A phenylalanine on a short helix, flanked by arginine and lysine, marks the site targeted here on the protein component of bacterial ribonuclease P. Beside it lies a sheet with more aromatic and aliphatic side chains. The binder is a nanobody.

Target: MLPRSHRLNKKQDIEKVFRFGRSVYVGNLGLRLAPNKLPVSRFTVVVSLKVSKKAVERNRLKRRLREILRQEIMPAVKNGIDGLILTQKPLLELSFDELKQQTITLFKKARLI

Starting nanobody: QVQLVETGGGLVQAGGSLRLSCVASGGLSSLDSIGWFRQAPGKERDFVAGIDLKSGKIYYQDSVKGRFTISRDNAKNTVYLQMNSLKPEDTAVYYCKANNDDDYSYDPVKEVWGRGTLVTVSS

Modelled complex:
Amino acid sequence: MLPRSHRLNKKQDIEKVFRFGRSVYVGNLGLRLAPNKLPVSRFTVVVSLKVSKKAVERNRLKRRLREILRQEIMPAVKNGIDGLILTQKPLLELSFDELKQQTITLFKKARLI
Amino acid sequence: QVQLVETGGGLVQAGGSLRLSCVASGGLSSLDSIGWFRQAPGKERDFVAGIDLKSGKIYYQDSVKGRFTISRDNAKNTVYLQMNSLKPEDTAVYYCKANNDDDYSYDPVKEVWGRGTLVTVSS
Repeated sequence: MLPRSHRLNKKQDIEKVFRFGRSVYVGNLGLRLAPNKLPVSRFTVVVSLKVSKKAVERNRLKRRLREILRQEIMPAVKNGIDGLILTQKPLLELSFDELKQQTITLFKKARLI
Repeated sequence: QVQLVETGGGLVQAGGSLRLSCVASGGLSSLDSIGWFRQAPGKERDFVAGIDLKSGKIYYQDSVKGRFTISRDNAKNTVYLQMNSLKPEDTAVYYCKANNDDDYSYDPVKEVWGRGTLVTVSS
């Protein structure tokens, strides 16, 4: 679970990043990102109903991505960025290690780590 | 498939005004948002102003708030950026961006950019 100061959680902040952030994509993962004016970066994981109608599947994917963020991304990530992690249905079929590697590749492509 | 065309750029003295237009060839009704971005030489492309076309909510970067106004004309399928009190720091290529992924679904095909229009503000 991300520390509270590193959570992008206000609806209006999320909407701004979603609508007007720049996008980076790797396979079935996306990252929308915009500068913030904070000393830290903040993230949220988005899993929509289009990915799965089953809440248990959506929540599992969210938990796996949040753990990958905590383990691999947050220790090295550039500060001052608000980001949305966007997902597609094929991610449900990935192993944890496969999901981890795609997430790392995504953040490297975004030049955030 | 929507296409975006920016017009209205040009050379203007500091303190002057310009109005940029972003015309959406496929119409505004199919889009969730239109935003204006700018890229100064040697800089990253930065957000300027945007409108959520469904809710009508409008967003401005702090540095342009009070000077720039975004608006829309549905009949002309156009979003405008009125730029007043222009400063040399506003010199950039201005791009409009359309997005159509309303429920946070990942769809890179729905993100569309125009070619840009140059705004030069002389001191």

Every structure here is computed, and so is every verdict on binding; nothing is measured. Numbering runs sequentially along each chain, without an antibody scheme. Edits always belong to the binder, and each variant is compared with the baseline, the best design so far. Edits carry forward only when a variant becomes the baseline.

## Two CDR3 aspartates

Is predicted binding better after D101F+D103E, or not? The binder's Asp101 touches the target's Phe18 and pairs with its Arg32, while Asp103 pairs with its Lys50.

Not better: it's worse. The variant has no reliable pose, so its contacts can't be read. Bulk at 101 may be the trouble, but the edits aren't separated.

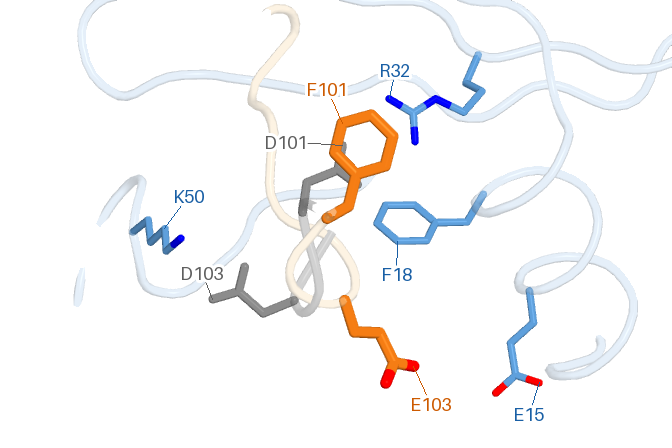
D101F+D103E beside the target's Phe18, Arg32 and Lys50, with old side chains gray, new ones orange and target residues blue. Each close-up shows one of several predicted models, with close polar atoms joined by dashes; the text follows the consensus of the predictions, so the two can differ.

## The ring at 106

Does I34L+Y106F+P108D push modelled affinity up or down? Ile34 grazes the target's Phe20, and Pro108 rests on its Tyr25. Tyr106 fills a patch formed by the target's Tyr25, Asn28 to Gly30 and Leu86 to Gln88, hydrogen bonding to Gly27 and Gln88.

Neither direction, it seems. Phe106 keeps the packing without the hydrogen bonds, Leu34 still grazes Phe20, and Asp108 makes no lasting contact. Filling the patch may matter more than the hydroxyl does.

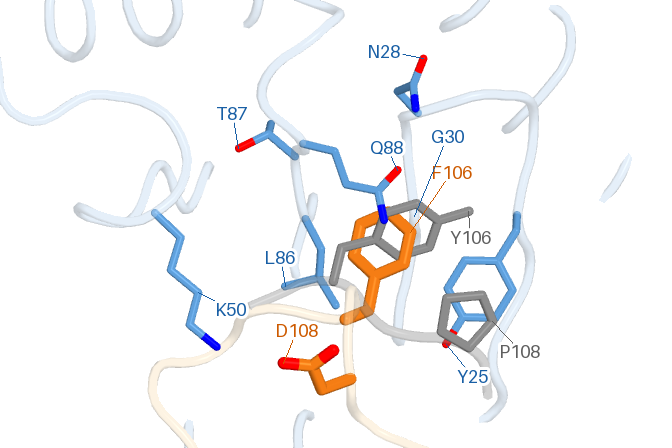
Y106F+P108D near the target's Tyr25, Asn28, Leu86 and Gln88.

## A longer amide, a shorter neighbor

How would binding shift with N99Q+S105G? Asn99 hydrogen bonds to the backbone of the target's Phe18, and Ser105 leans on its Lys50.

It is predicted to stay put. Gln99 keeps its bond and also reaches the target's Arg19 and Arg32, while Gly105 leaves Lys50. Gain and loss may cancel.

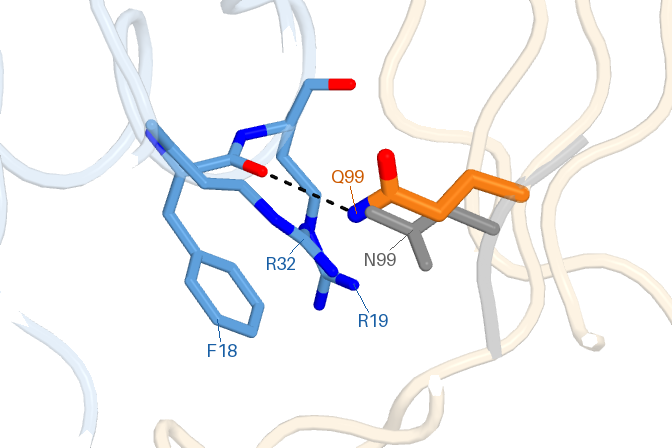
N99Q with the target's Phe18, Arg19 and Arg32.

## Facing the helix

Is D32S+G50N expected to bind less or more avidly than the baseline? The binder's Asp32 lies against the target's Arg19, and its Gly50 just brushes the target's Phe20.

Far less avidly, and no credible pose emerges. Asparagine may crowd the space that glycine leaves for Phe20, though D32S could contribute.

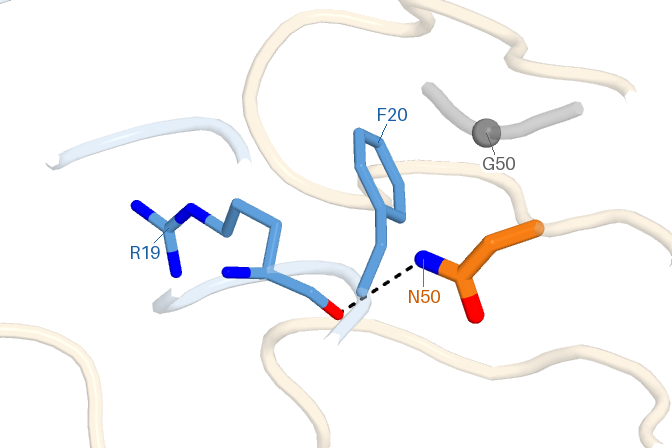
G50N beside the target's Arg19 and Phe20.

## Removing two acids

Does D32Y+D103S improve predicted binding, or not? The binder's Asp32 contacts the target's Arg19, and Asp103 forms a salt bridge with the target's Lys50.

It does, and this variant becomes the baseline. Tyr32 lies against Arg19, plausibly because a ring suits arginine's flat charged group. Ser103 gives up the salt bridge, which seems dispensable, and the binder's Glu111 replaces Asp101 as partner to the target's Arg32. Neither edit can claim the gain alone.

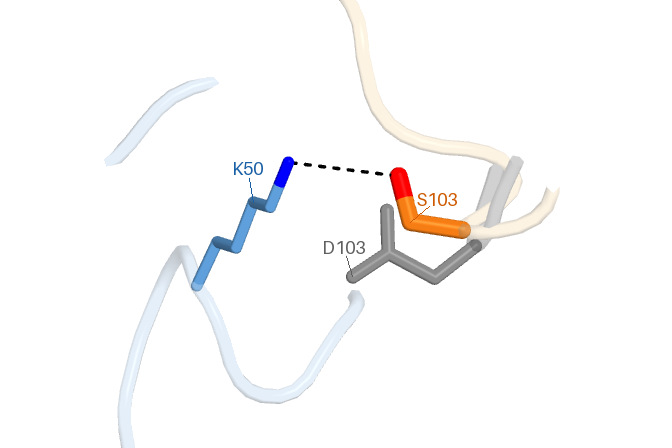
D103S next to the target's Lys50.

## Polar residues in CDR1

Does Y32H+S33D move computed affinity up or down? Tyr32 touches the target's Arg19, and Ser33 touches both Arg19 and Phe20.

Neither, apparently. His32 hydrogen bonds to Arg19 and Asp33 pairs with it, but the binder's Asp102 loses its own bridge to that arginine. The new partners may simply replace the old one.

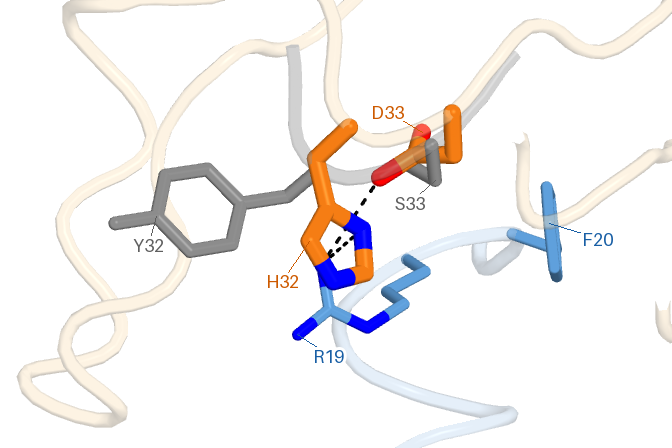
Y32H+S33D against the target's Arg19 and Phe20.

## Arginine and leucine

What would K97R+Y106L do to binding? Lys97 sits near the like charge of the target's Arg32, and Tyr106 covers the target's Tyr25 patch.

The prediction hardly shifts. Arg97 touches Phe20 and hydrogen bonds to the target backbone at Arg19 and Gly21. Leu106 covers most of the patch, suggesting that a large aliphatic side chain can serve there too.

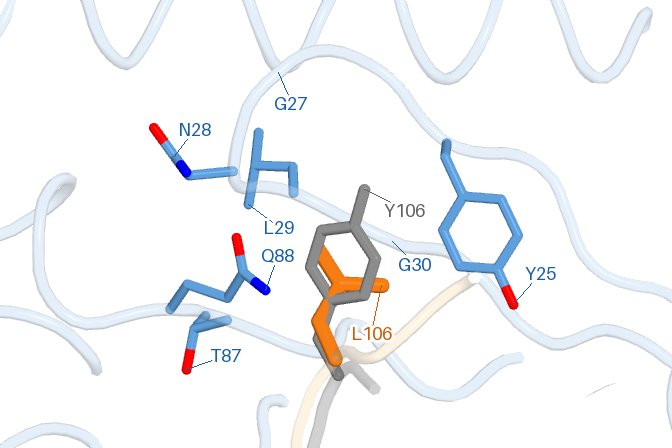
Y106L among the target's Tyr25, Asn28, Leu29 and Gln88.

## Three neighbors in CDR3

Should S105D+Y106D+D107F bind less or more avidly in the model? Ser105 skims the target's Lys50 and nearby residues, Tyr106 occupies the Tyr25 patch, and Asp107 has no stable partner.

More avidly, so all three edits carry forward. The pose shifts and Phe107 takes over the patch, leaving Asp106 without steady contact. Asp105 meets Lys50, and both 105 and 107 make backbone hydrogen bonds to the target's Gln88. Elsewhere, the binder's Lys57 and Tyr59 reach the target's Glu15. Moving the ring one position along may seat the whole loop better.

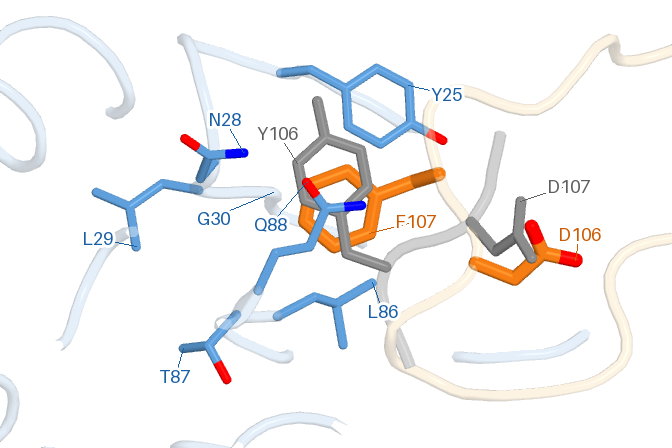
Y106D+D107F at the patch formed by the target's Tyr25, Asn28 to Gly30 and Leu86 to Gln88.

## Glycine 35 and isoleucine 51

Is binding predicted to improve with G35D+I51V, or not? Both original residues make only glancing contact with the target's Phe20.

Not at all: it's far worse. Asp35 pairs with the target's Arg19 and Val51 makes a backbone hydrogen bond to it, but the pose moves and the binder's Ser33 loses Phe20. A charge beside that ring probably disrupts more than the salt bridge repays.

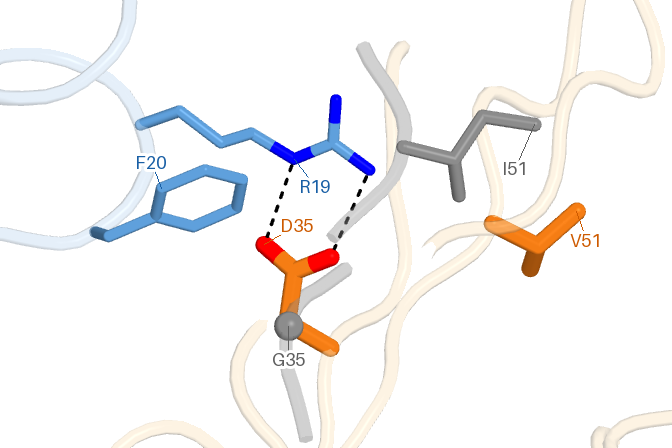
G35D+I51V near the target's Arg19 and Phe20.

## Two greasier side chains

Would Y32F+S103L nudge predicted affinity up or down? Tyr32 now only grazes the target's Arg19, and Ser103 is in slight contact with its Phe18 and Lys50.

Neither way. Phe32 grazes Arg19 as before, and Leu103 settles against Lys50. Both positions seem peripheral enough to tolerate the swap.

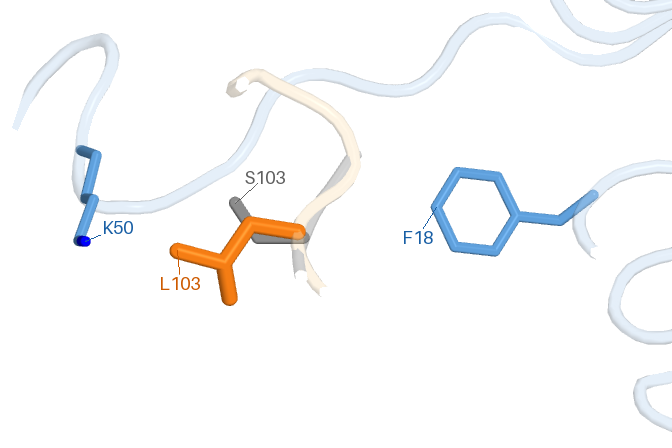
S103L beside the target's Phe18 and Lys50.

## Adding hydroxyls

How would binding respond to D101T+F107Y? Asp101 pairs with the target's Arg32 and makes a backbone hydrogen bond to its Arg19, while Phe107 fills the Tyr25 patch.

It is predicted to weaken. Thr101 keeps the backbone bond and touches Phe18, but loses the salt bridge. Tyr107 retains only Tyr25, Leu86 and Gln88 of the patch. The hydroxyl may alter how the ring sits, though either edit could be responsible.

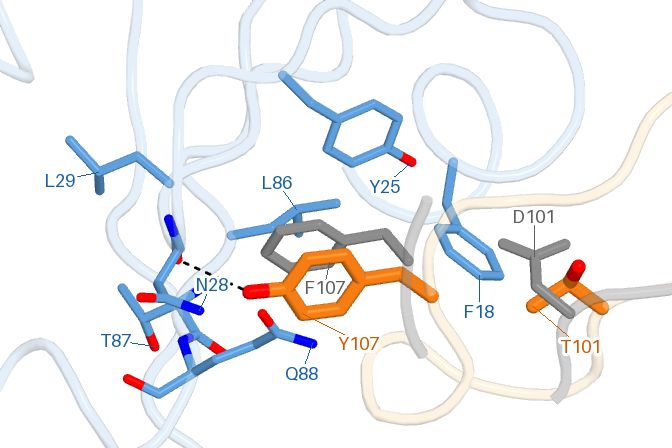
D101T+F107Y with the target's Phe18, Tyr25, Leu86 and Gln88.

## Lysine and isoleucine

Is S33K+V109I modelled to bind less or more avidly? Ser33 nestles against the target's Arg19 and Phe20, and Val109 brushes its Tyr25 and Arg32.

Much less avidly, with no dependable pose. A long, positive side chain next to Arg19 is the likelier culprit, although V109I isn't tested alone.

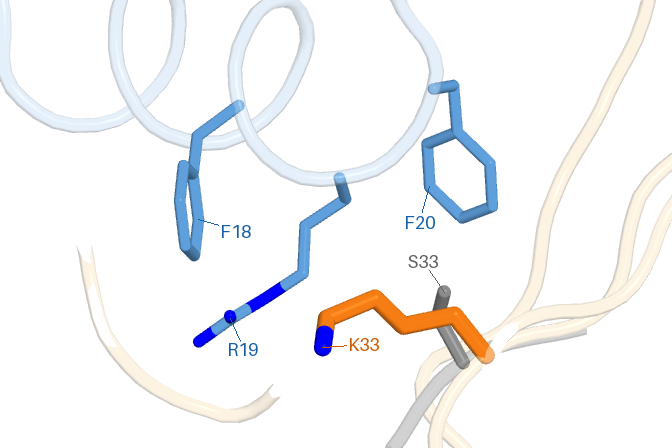
S33K beside the target's Phe18, Arg19 and Phe20.

## Trimming two side chains

Is computed binding better after S33A+D102S, or not? Ser33 contacts the target's Arg19 and Phe20, while Asp102 now has no steady partner.

Better, yes, and this is the new baseline. Ala33 keeps both contacts and Ser102 remains unengaged. The target's Arg19 trades its bridge with the binder's Asp52 for packing and a hydrogen bond with Asn99. A small nonpolar group may suit Phe20, but the credit can't be divided.

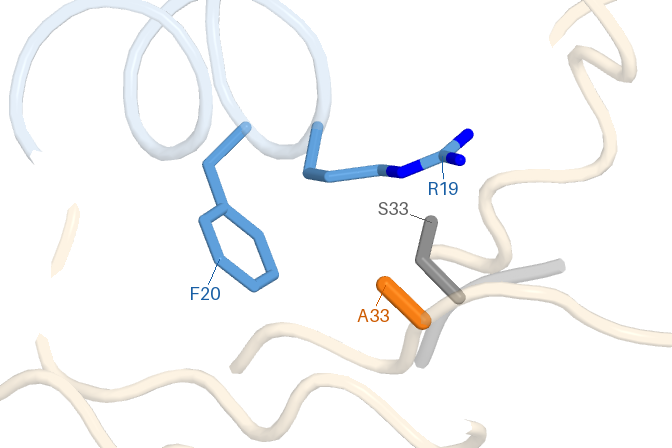
S33A against the target's Arg19 and Phe20.

## Three aromatics

Does Y59Q+Y104F+F107A send modelled affinity up or down? Tyr59 rests on the target's Lys16 and Phe20, Tyr104 on its Phe18, Val46 and Leu86, and Phe107 in the Tyr25 patch.

Down, a long way. Gln59 keeps both partners and Phe104 swaps Leu86 for Ile14, but Ala107 scarcely reaches Thr87 and Gln88. The emptied patch is the most plausible cause, though the binder's Phe37 also loses Phe20.

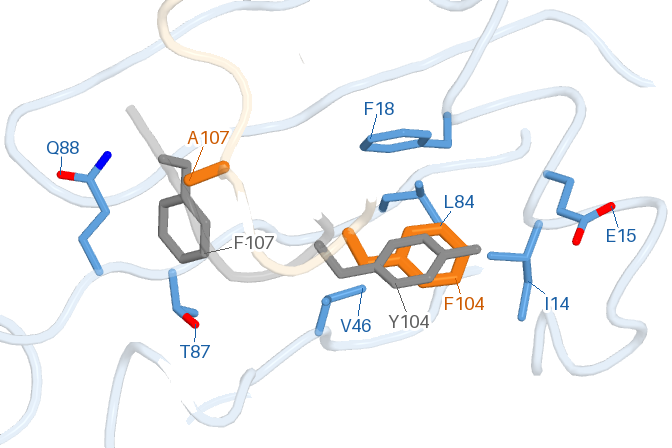
Y104F+F107A near the target's Ile14, Phe18, Val46 and Gln88, with the old binder laid onto the new pose.

## Valine and asparagine

How would binding change with I34V+D52N? Ile34 lightly touches the target's Phe20, and Asp52 lightly touches its Arg19 and Phe20.

The model expects it to weaken. Val34 behaves much as before, and Asn52 hydrogen bonds to the target's Glu15. Meanwhile Asn99 loosens its hold on Arg19, and Asp101 loses its bridge to the target's Arg32. Those losses may outweigh the new bond.

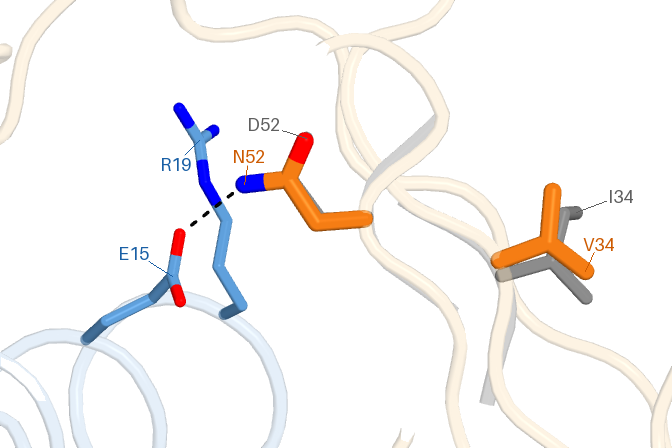
I34V+D52N with the target's Glu15 and Arg19.

## The same pair, plus serine

Is I34V+D52N+D101S predicted to bind less or more avidly than the baseline? Ile34 and Asp52 skim the helix as before. Asp101 touches the target's Phe18, bonds through its backbone to Arg19 and pairs with Arg32.

About equally avidly. Asn52 again finds Glu15, and Ser101 keeps everything but the salt bridge. Since D101S is the only difference from the previous variant, it appears to offset that loss. Perhaps an aspartate left unpaired costs more than a serine.

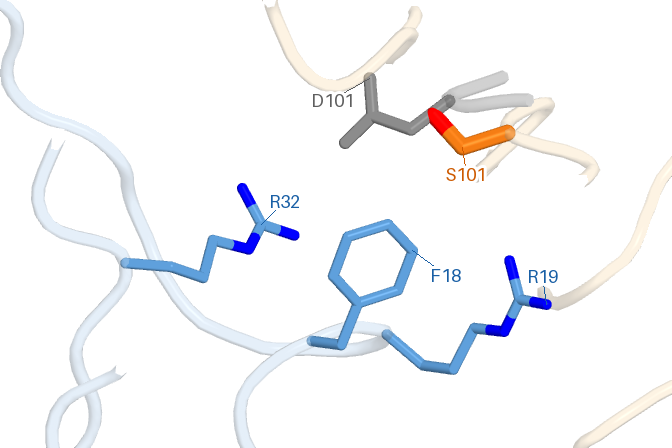
D101S beside the target's Phe18, Arg19 and Arg32.

## CDR2 and the ring at 107

Does I51T+D52N+F107Y improve predicted binding, or not? Ile51 and Asp52 sit at the fringe of the target's Phe20, Asp52 also brushes Arg19, and Phe107 fills the Tyr25 patch.

No, it's much worse. Thr51 still grazes Phe20, Asn52 bonds to Glu15, and Tyr107 adds hydrogen bonds to the target backbone at Gly27 and Leu29. However, Asp101 loses Arg32 and Tyr104 loses Leu86. The contacts don't fully explain so large a drop.

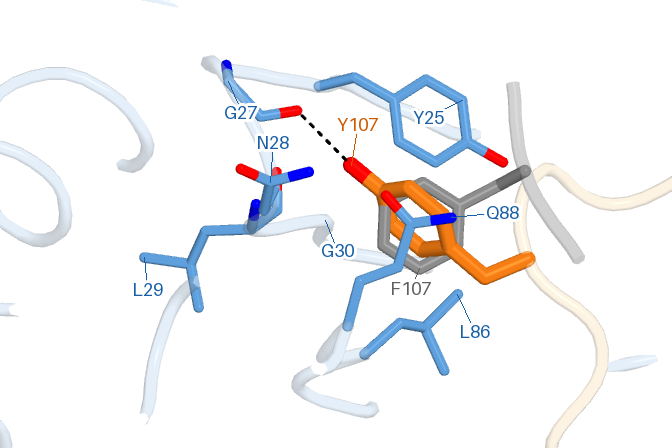
F107Y among the target's Tyr25, Gly27, Leu29 and Gln88.

## Moving prolines

Would G50P+Y104P+P108L push computed affinity up or down? The binder's Gly50 borders the target's Phe20, Tyr104 lies on its Phe18, Val46 and Leu86, and Pro108 on its Tyr25.

Sharply down, and no trustworthy pose results. The prolines probably distort the backbone, and one also removes a well-packed ring.

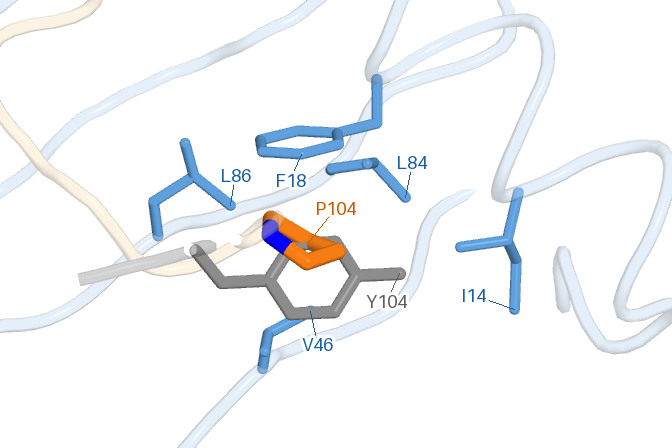
Y104P near the target's Phe18, Val46 and Leu86, with the variant laid onto the earlier design's pose.

## What this target wants

The best design carries D32Y+S33A+D102S+D103S+S105D+Y106D+D107F. It is predicted to bind far better than the start, with a confidently modelled interface.

Final nanobody: QVQLVETGGGLVQAGGSLRLSCVASGGLSSLYAIGWFRQAPGKERDFVAGIDLKSGKIYYQDSVKGRFTISRDNAKNTVYLQMNSLKPEDTAVYYCKANNDSSYDDFPVKEVWGRGTLVTVSS

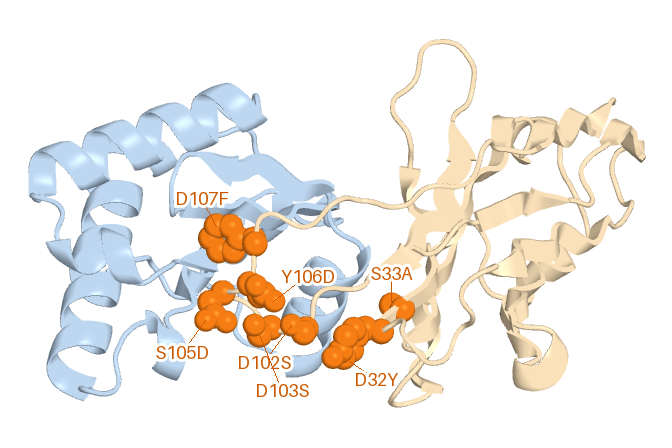
The final complex, with the target pale blue, the binder pale orange and side chains that differ from the start as orange spheres.

The predictions favor packing in three places. The target's Phe20 sits among the binder's Ala33, Phe37, Phe47 and Tyr59, with glycines at 35 and 50 apparently leaving it room. The target's Phe18, Val46 and Leu86 take an aromatic at 104. The Tyr25 patch takes a large hydrophobic side chain from CDR3, most favorably Phe107 following Asp105 and Asp106, with backbone hydrogen bonds to Gln88.

Around these, the binder's Tyr32 and Asn99 meet the target's Arg19, Lys97 bonds to the backbone of its Gly21, and Asp101 pairs with its Arg32. Salt bridges seem negotiable despite the site's positive charge, since serine serves at 102 and 103, and in one setting at 101.

The predictions argue against lysine at 33, larger residues at 35 or 50, proline at 104, and alanine or tyrosine at 107, although each was tried only alongside other edits. Extra hydrogen bonds and salt bridges are no guarantee of better modelled binding, particularly when they come at the expense of packing.